Designing a nanobody against the chaperone SycN

The target is SycN, a type III secretion chaperone from Pseudoalteromonas. The sequence used here may represent just one domain of it.

Target sequence: MTDWLESSLDGFLAKLGLPMQPWQSSPHLSLQFDGDITCEISVLDSQLMVSFLTPIVLSSQTQVLAYLTKMNPIHFQKGQFFRYHWYQNQAIVQLNLAHEEVTEIALEQAFTALLNESQTIKAL

The binder is a nanobody (VHH), starting from this sequence: QVQLQESGGGLVQAGGSLRLSCAASGIISRFYGLAWYRQTPGKQRERIAIIYFGGSADYVDSVKGRFTISRDDAKNTMYLQMNSLIPEDTAVYYCNLKRFVSLRLQDFWGRGTQVTVSS

Co-folded model of the target and the binder:
């Protein structure tokens, strides 16, 4: 992990009011949203992965699974390649950024796009 | 602890305009989202507008093109400009701050201001 990547991540977190993180020793951060929605940020060898995990109540699971099937594992929309997964009654939407593409602006755009898509899924 | 106070509500004739203000007791430059909600009797409180920390705004369809959310960081104040008001806009309007405490997003609410649109 380069100092540039760590600075971009911590600059982004500072805008959210969050402290600097020890990315070198702990390359993962989990943020909790209302409705048990979780945002996970993981620093991988060549990419940053940002995922939103949205729990789906039993009565909505058929509609959500149909939506995820329509999207297939990867779907391009609004300028982003969304990856879609299902795990343990959760719909998962994620974006991957190459390390050199990570900026505070790119992170803000990714968060906004992922949140909007997660809210769409939750409303099905 | 952040305290929010709405102002600018009142009675207005259909087709008119109001500007709601939300003054914060603390800095509002470090947040996930600043939002306006409204509630009519017997219904759940609904979010009608939000500004995210990156500056983008989103609106529900019923207010798009009529309402504009904005903020003034120097004054620690968020605004809702409401134009072309209709009787269906009658509600209590609440300002809302979405902000992380530790690693969990928390909502902070104002007390609400009544908006009444007469025909």
């Amino acid at each position: 992990m380069t100092d540039w990547l760590e600075s971009s991540l911590d600059g982004f977190l500072a805008k959210l009011g969050l402290p600097m993180q020890p990315w070198q020793s702990s390359p993962h951060l989990s943020l909790q949203f209302d409705g048990d929605i979780t945002c996970e940020i993981s620093v991988l060898d060549s990419q940053l992965m940002v995922s939103f995990l949205t729990p789906i109540v039993l009565s909505s699971q058929t509609q959500v699974l149909a939506y995820l099937t329509k999207m297939n594992p990867i779907h391009f929309q609004k300028g982003q390649f969304f990856r879609y997964h299902w795990y343990q009654n959760q719909a998962i939407v994620q974006l991957n950024l190459a390390h050199e593409e990570v900026t505070e602006i790119a992170l803000e755009q990714a968060f906004t796009a992922l949140l909007n898509e997660s809210q769409t899924i939750k409303a099905l | 602890q952040v305290q929010l106070q709405e102002s600018g509500g009142g009675l207005v004739q259909a087709g008119g305009s109001l500007r709601l203000s939300c003054a914060a007791s603390g800095i509002i430059s470090r947040f996930y989202g600043l939002a306006w909600y409204r509630q009519t009797p017997g219904k759940q409180r609904e979010r009608i507008a939000i500004i995210y920390f990156g500056g983008s705004a989103d609106y529900v369809d019923s207010v798009k093109g009529r309402f504009t959310i904005s903020r003034d960081d120097a004054k620690n104040t968020m605004y809702l400009q409401m134009n072309s008001l209709i009787p269906e806009d009658t509600a209590v309007y609440y300002c809302n701050l979405k902000r992380f405490v530790s690693l969990r997003l928390q909502d902070f609410w104002g007390r609400g201001t009544q908006v009444t649109v007469s025909s």

The site on the target combines helical residues, including Phe12, Lys15, Leu16 and several between Glu108 and Asn116, with a loop around Leu18 and a strand from Leu29 to Asp34. The nanobody meets it with its three binding loops: CDR1 lies by target Lys15 to Gly17, CDR2 against the helices, and CDR3 along the strand. Residues are numbered sequentially along each chain, not by an antibody scheme.

All structures and binding effects described here come from computation, not measurement. Each variant is made from the best design so far, called the parent, and compared with it.

The first variant combines Arg30→Gly, Gly54→Phe and Arg99→Met, which together are predicted to favor binding strongly. In CDR1, Arg30 rested on target Gly17, whereas glycine only grazes that stretch. In CDR2, Gly54 hardly reached target Glu108, and the new ring settles on target Thr112. Binder position 99 has no lasting contact before or after. Added nonpolar contact may help, but no single edit can take the credit. This variant becomes the parent.

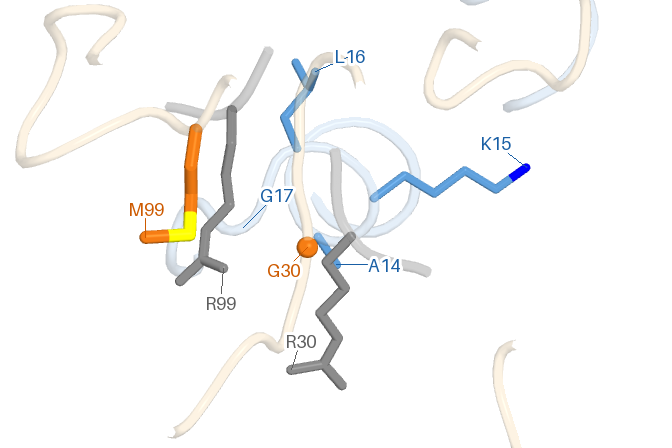
Arg30→Gly and Arg99→Met, with old side chains in gray, new ones in orange, and target Ala14 to Gly17 in blue. Dashes in these pictures mark polar contacts in a single prediction; the text follows the consensus of the predictions, so the two can differ.

Judged against the parent, the Phe31→Leu variant's predicted hold on the target is far looser. Phe31, in CDR1, made a backbone hydrogen bond to the backbone of target Lys15, and with leucine the binder cannot be placed reliably. Leucine has the same backbone groups, so that contact does not explain the loss. The edit is dropped.

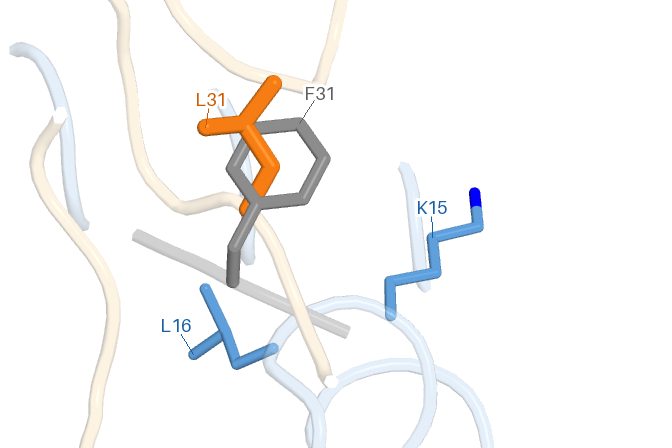
Phe31→Leu beside target Lys15 and Leu16.

For Phe31→Gly, the computed outcome is a binder much looser than the parent. Again no dependable pose emerges, and the parent stays. The aromatic ring may help shape CDR1 so that its backbone can meet target Lys15.

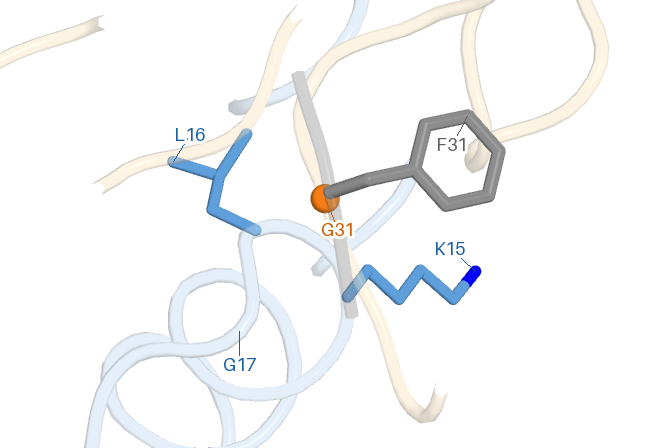
Phe31→Gly beside target Lys15, Leu16 and Gly17.

Taken on its own, Gly30→Gln is predicted to disfavor binding. Where glycine only brushed the surface, glutamine hydrogen-bonds to the backbone of target Ala14 and leans on target Gly17. Binder Lys98 also gains a salt bridge to target Asp34, while binder Arg104 loses a hydrogen bond to target Gln32. Perhaps glycine's backbone freedom is worth more than the new contacts. Gly30 is retained.

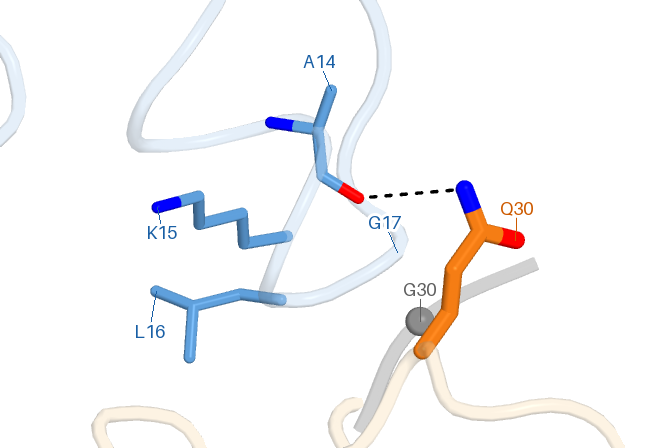
Gly30→Gln with target Ala14 to Gly17.

With Phe53→Tyr, Phe54→Ala and Leu103→Tyr, the modelled hold is far looser than the parent's. The pose shifts. Binder position 53 trades target Phe111 for Glu108, and position 54 leaves target Thr112 for the same glutamate. In CDR3, Tyr103 keeps leucine's strand contacts, reaches target Leu18 and Pro19, and hydrogen-bonds to target Gln21. This variant alone cannot apportion the loss, and it is set aside.

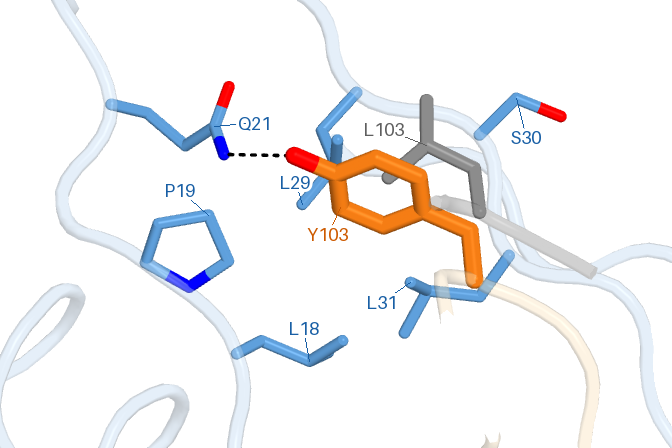
Leu103→Tyr with target Leu18, Pro19, Gln21 and Leu29 to Leu31.

Leu103→Tyr alone gives a binder expected to be tighter than the parent. Like leucine, tyrosine lies against target Leu29 and Leu31 and pairs its backbone with target Gln32. Its longer side chain also covers target Leu18 and Pro19, plausibly burying more nonpolar surface, although binder Arg104 loses its hydrogen bond. The edit is kept, and it suggests that the preceding loss involved one or both CDR2 edits.

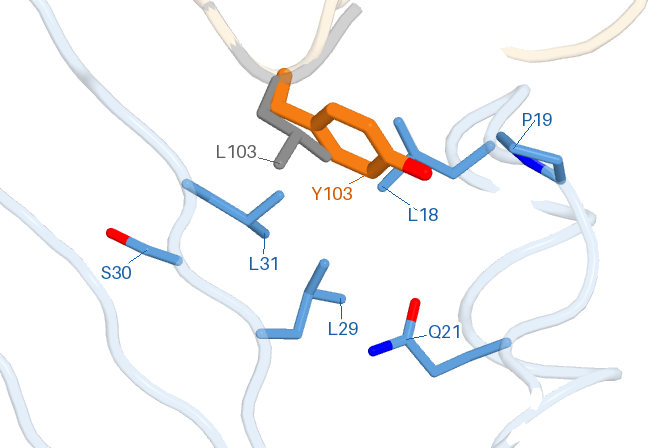
Leu103→Tyr among target Leu18, Pro19, Leu29 and Leu31.

Taken together, Tyr32→Leu, Phe53→Val and Asp58→Gln are predicted to favor binding. Binder Leu32 keeps target Leu16 and Phe111 but gives up Phe33. Val53 retains only target Lys15, while binder Phe54 leaves target Thr112 and gains Phe12, Lys15 and Leu16, where the ring at 53 used to sit. Gln58 hydrogen-bonds to target Asn116, whereas aspartate had no regular partner. A smaller neighbor may let Phe54 seat better, though the effects cannot be separated. All three edits carry forward.

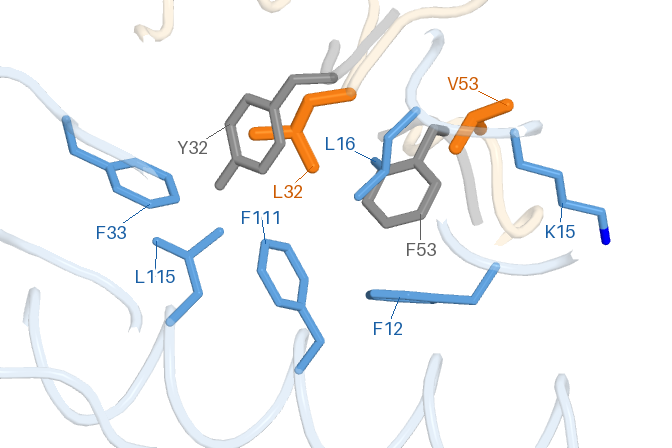
Tyr32→Leu and Phe53→Val with target Phe12, Lys15, Leu16, Phe33 and Phe111.

Against this parent, the variant with Phe31→Gly, Leu32→Met and Phe100→Tyr has a much looser predicted hold. Gly31 loses the backbone bond to target Lys15, and Met32 moves from target Leu16 and Phe111 to Phe33 and Asp34. In CDR3, Tyr100 gains a hydrogen bond to the backbone of target Gln32 but loses target Phe33. Phe31→Gly was damaging by itself earlier and could suffice here, leaving the other edits unresolved. None is kept.

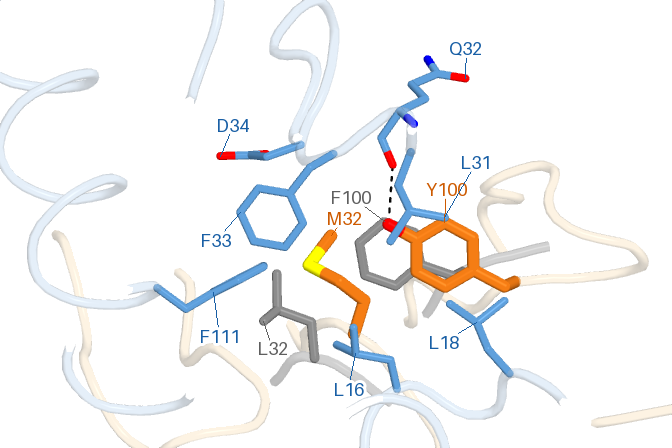
Phe100→Tyr and Leu32→Met with target Leu16, Leu18, Leu31 to Asp34, and Phe111.

For Phe54→Arg, the prediction is a far looser binder. Phenylalanine nestled among target Phe12, Lys15, Leu16, Glu108 and Phe111. With arginine the nanobody docks differently, and the new residue touches target Gln32 and hydrogen-bonds to the backbone of target Ser30. The largely nonpolar helical patch probably accommodates a charged group poorly, even with a glutamate nearby. Phe54 stays.

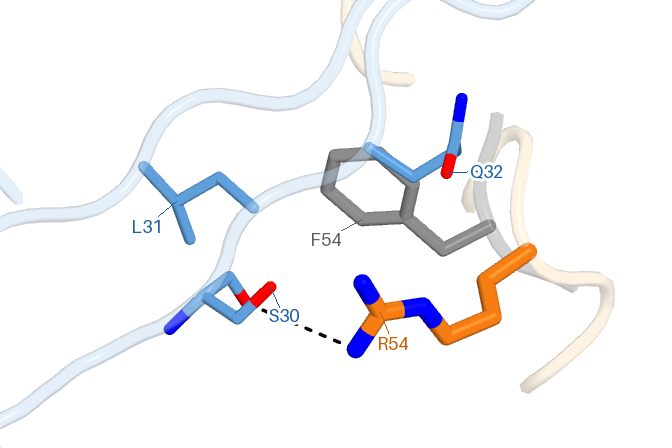
Phe54→Arg near target Ser30, Leu31 and Gln32, with the old binder laid onto the new pose.

On its own, Ser56→Asn appears binding-neutral in the prediction. Both side chains merely skim target Thr112, so this CDR2 position probably contributes little. The parent is unchanged.

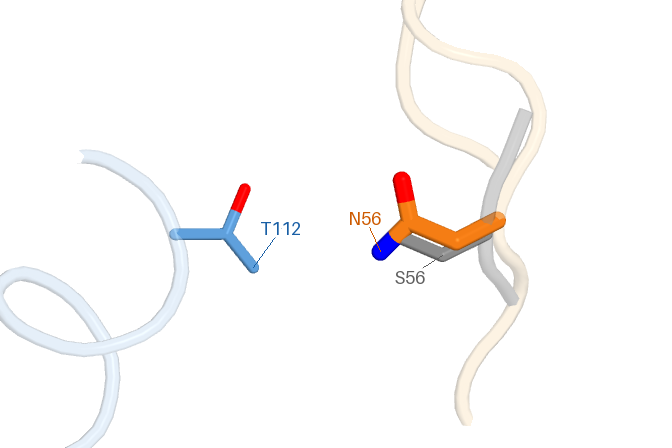
Ser56→Asn beside target Thr112.

With Ser29→Thr, Phe31→Leu and Phe54→Tyr, the computed hold is far looser than the parent's. Binder Ser29 lightly touched target Ala14 and Gly17, Phe31 bonded to target Lys15, and Phe54 covered the helical patch. The variant yields no trustworthy pose from which to read new contacts. Phe31→Leu had that effect alone, making it a likely contributor. The variant is discarded.

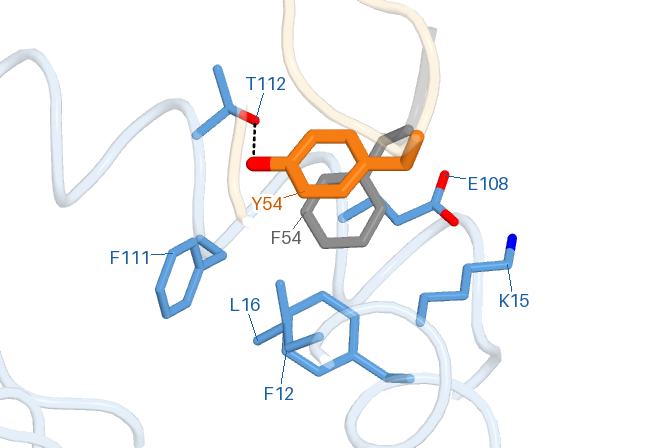
Phe54→Tyr with target Phe12, Lys15, Leu16, Glu108 and Phe111.

Gly30→His, Phe54→Tyr and Arg104→Lys give a binder expected to be much looser than the parent. His30 presses on target Lys15 and Gly17, which glycine only grazed, and Lys104 meets target Gln32 as arginine did. Tyr54 keeps target Phe12 and Glu108 but loses Lys15, Leu16 and Phe111, and binder Val53 also lets go of target Lys15. Poorer CDR2 seating and the loss of glycine may both matter. The parent stands.

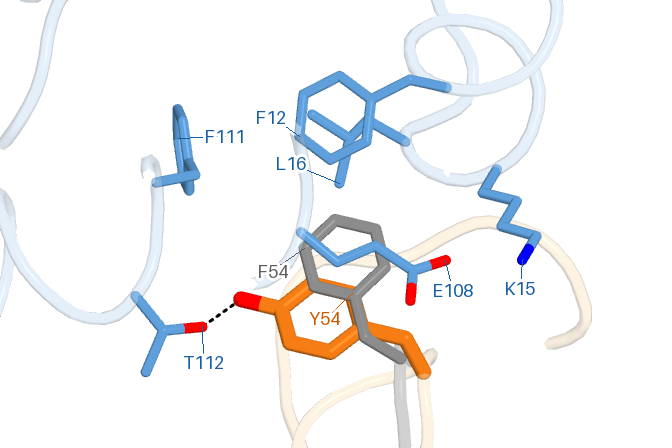
Phe54→Tyr near target Phe12, Leu16, Glu108, Phe111 and Thr112.

Taken alone, Ala57→Ile is predicted to be binding-neutral. Neither residue at this CDR2 position engages the target consistently. Binder Tyr52 gains a hydrogen bond to target Gln119 without evident benefit, and the edit is not adopted.

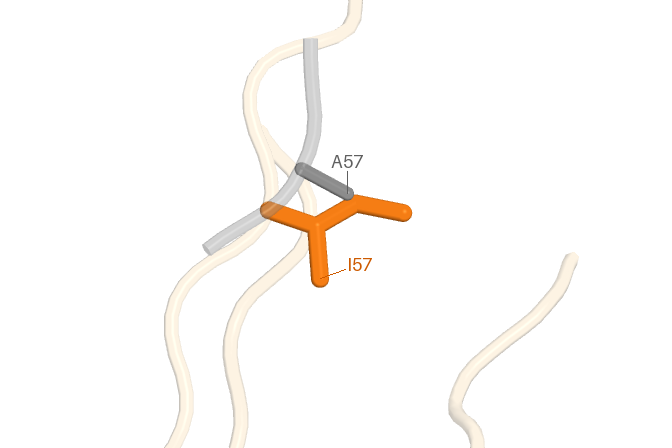
Ala57→Ile, with no target residue close enough to be drawn.

Judged against the parent, the variant with Leu32→Tyr, Phe54→Tyr and Ser56→Asn has a far looser modelled hold. Binder Tyr32 adds target Phe33 and Leu115 to leucine's contacts. Tyr54 keeps the helical patch and hydrogen-bonds to the backbone of target Phe12, while Asn56 drifts from target Thr112. Elsewhere, binder Tyr52 loses target Leu115, and binder Gln58 loses its bond to target Asn116. The bulkier side chains may displace the rest of CDR2, or burying a hydroxyl may cost more than its bond repays. These edits are dropped.

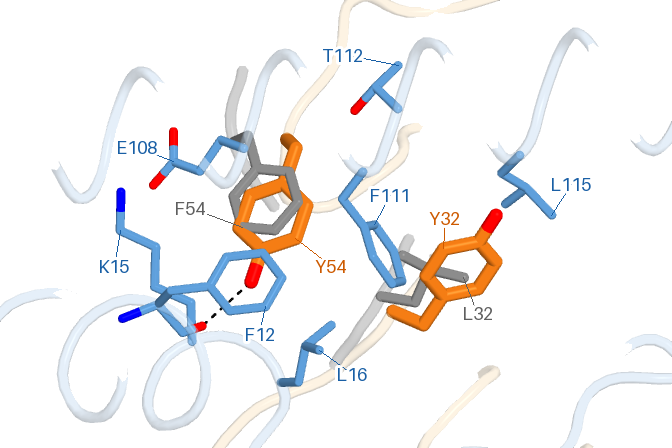
Phe54→Tyr and Leu32→Tyr with target Phe12, Leu16, Phe111 and Leu115.

For Phe100→Met, the computed outcome is a far looser binder. The CDR3 ring spanned target Leu16, Leu18, Leu31 and Phe33, whereas methionine reaches only Leu31. Binder Leu32 picks up target Phe33, and binder Val53 loses target Lys15. Methionine is hydrophobic too, so the breadth and rigidity of the ring probably matter. Phe100 is retained.

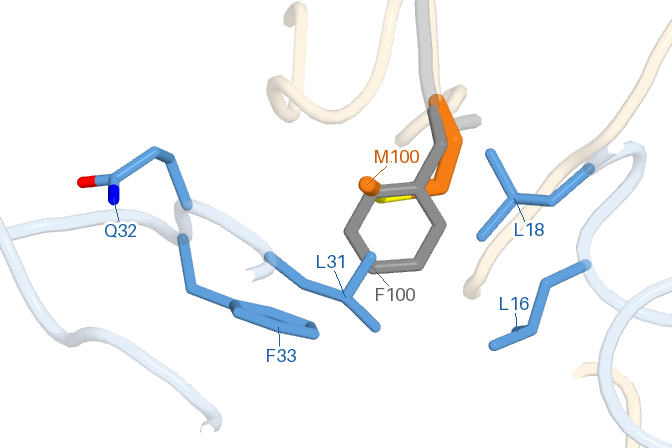
Phe100→Met with target Leu16, Leu18 and Leu31 to Phe33.

The best design overall carries Arg30→Gly, Tyr32→Leu, Phe53→Val, Gly54→Phe, Asp58→Gln, Arg99→Met and Leu103→Tyr. It is predicted to bind far better than the starting design, and its interface is modelled with confidence.

Final sequence: QVQLQESGGGLVQAGGSLRLSCAASGIISGFLGLAWYRQTPGKQRERIAIIYVFGSAQYVDSVKGRFTISRDDAKNTMYLQMNSLIPEDTAVYYCNLKMFVSYRLQDFWGRGTQVTVSS

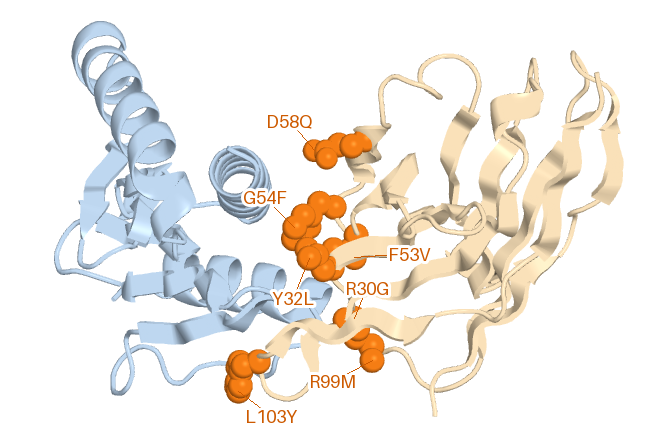
The whole final complex, with the target pale blue, the binder pale orange, and side chains that differ from the start as orange spheres.

The predictions favor a binder that covers this target's nonpolar surface with well-fitted aromatic rings. Binder Phe54 sits on the helical patch around target Phe12, Leu16 and Phe111, binder Phe100 bridges helix, loop and strand, and binder Tyr103 extends to target Leu18 and Pro19. Backbone hydrogen bonds tie binder positions 103 and 105 to target Gln32, and position 31 to target Lys15. Phenylalanine is strongly preferred at 31, although its contacts do not show why. Glycine is favored at 30, and Leu32, Val53 and Gln58 are supported as a set. The edits tried at binder positions 56 and 57 make little difference.

The predictions argue against leucine or glycine at binder position 31, glutamine at 30, arginine at 54 and methionine at 100. Tyrosine at 54 is suspect, since every variant containing it is predicted to bind much more weakly, though it is never tested alone. Across these variants, a new hydrogen bond is a poor guide to predicted affinity, and keeping the key rings seated appears to matter more.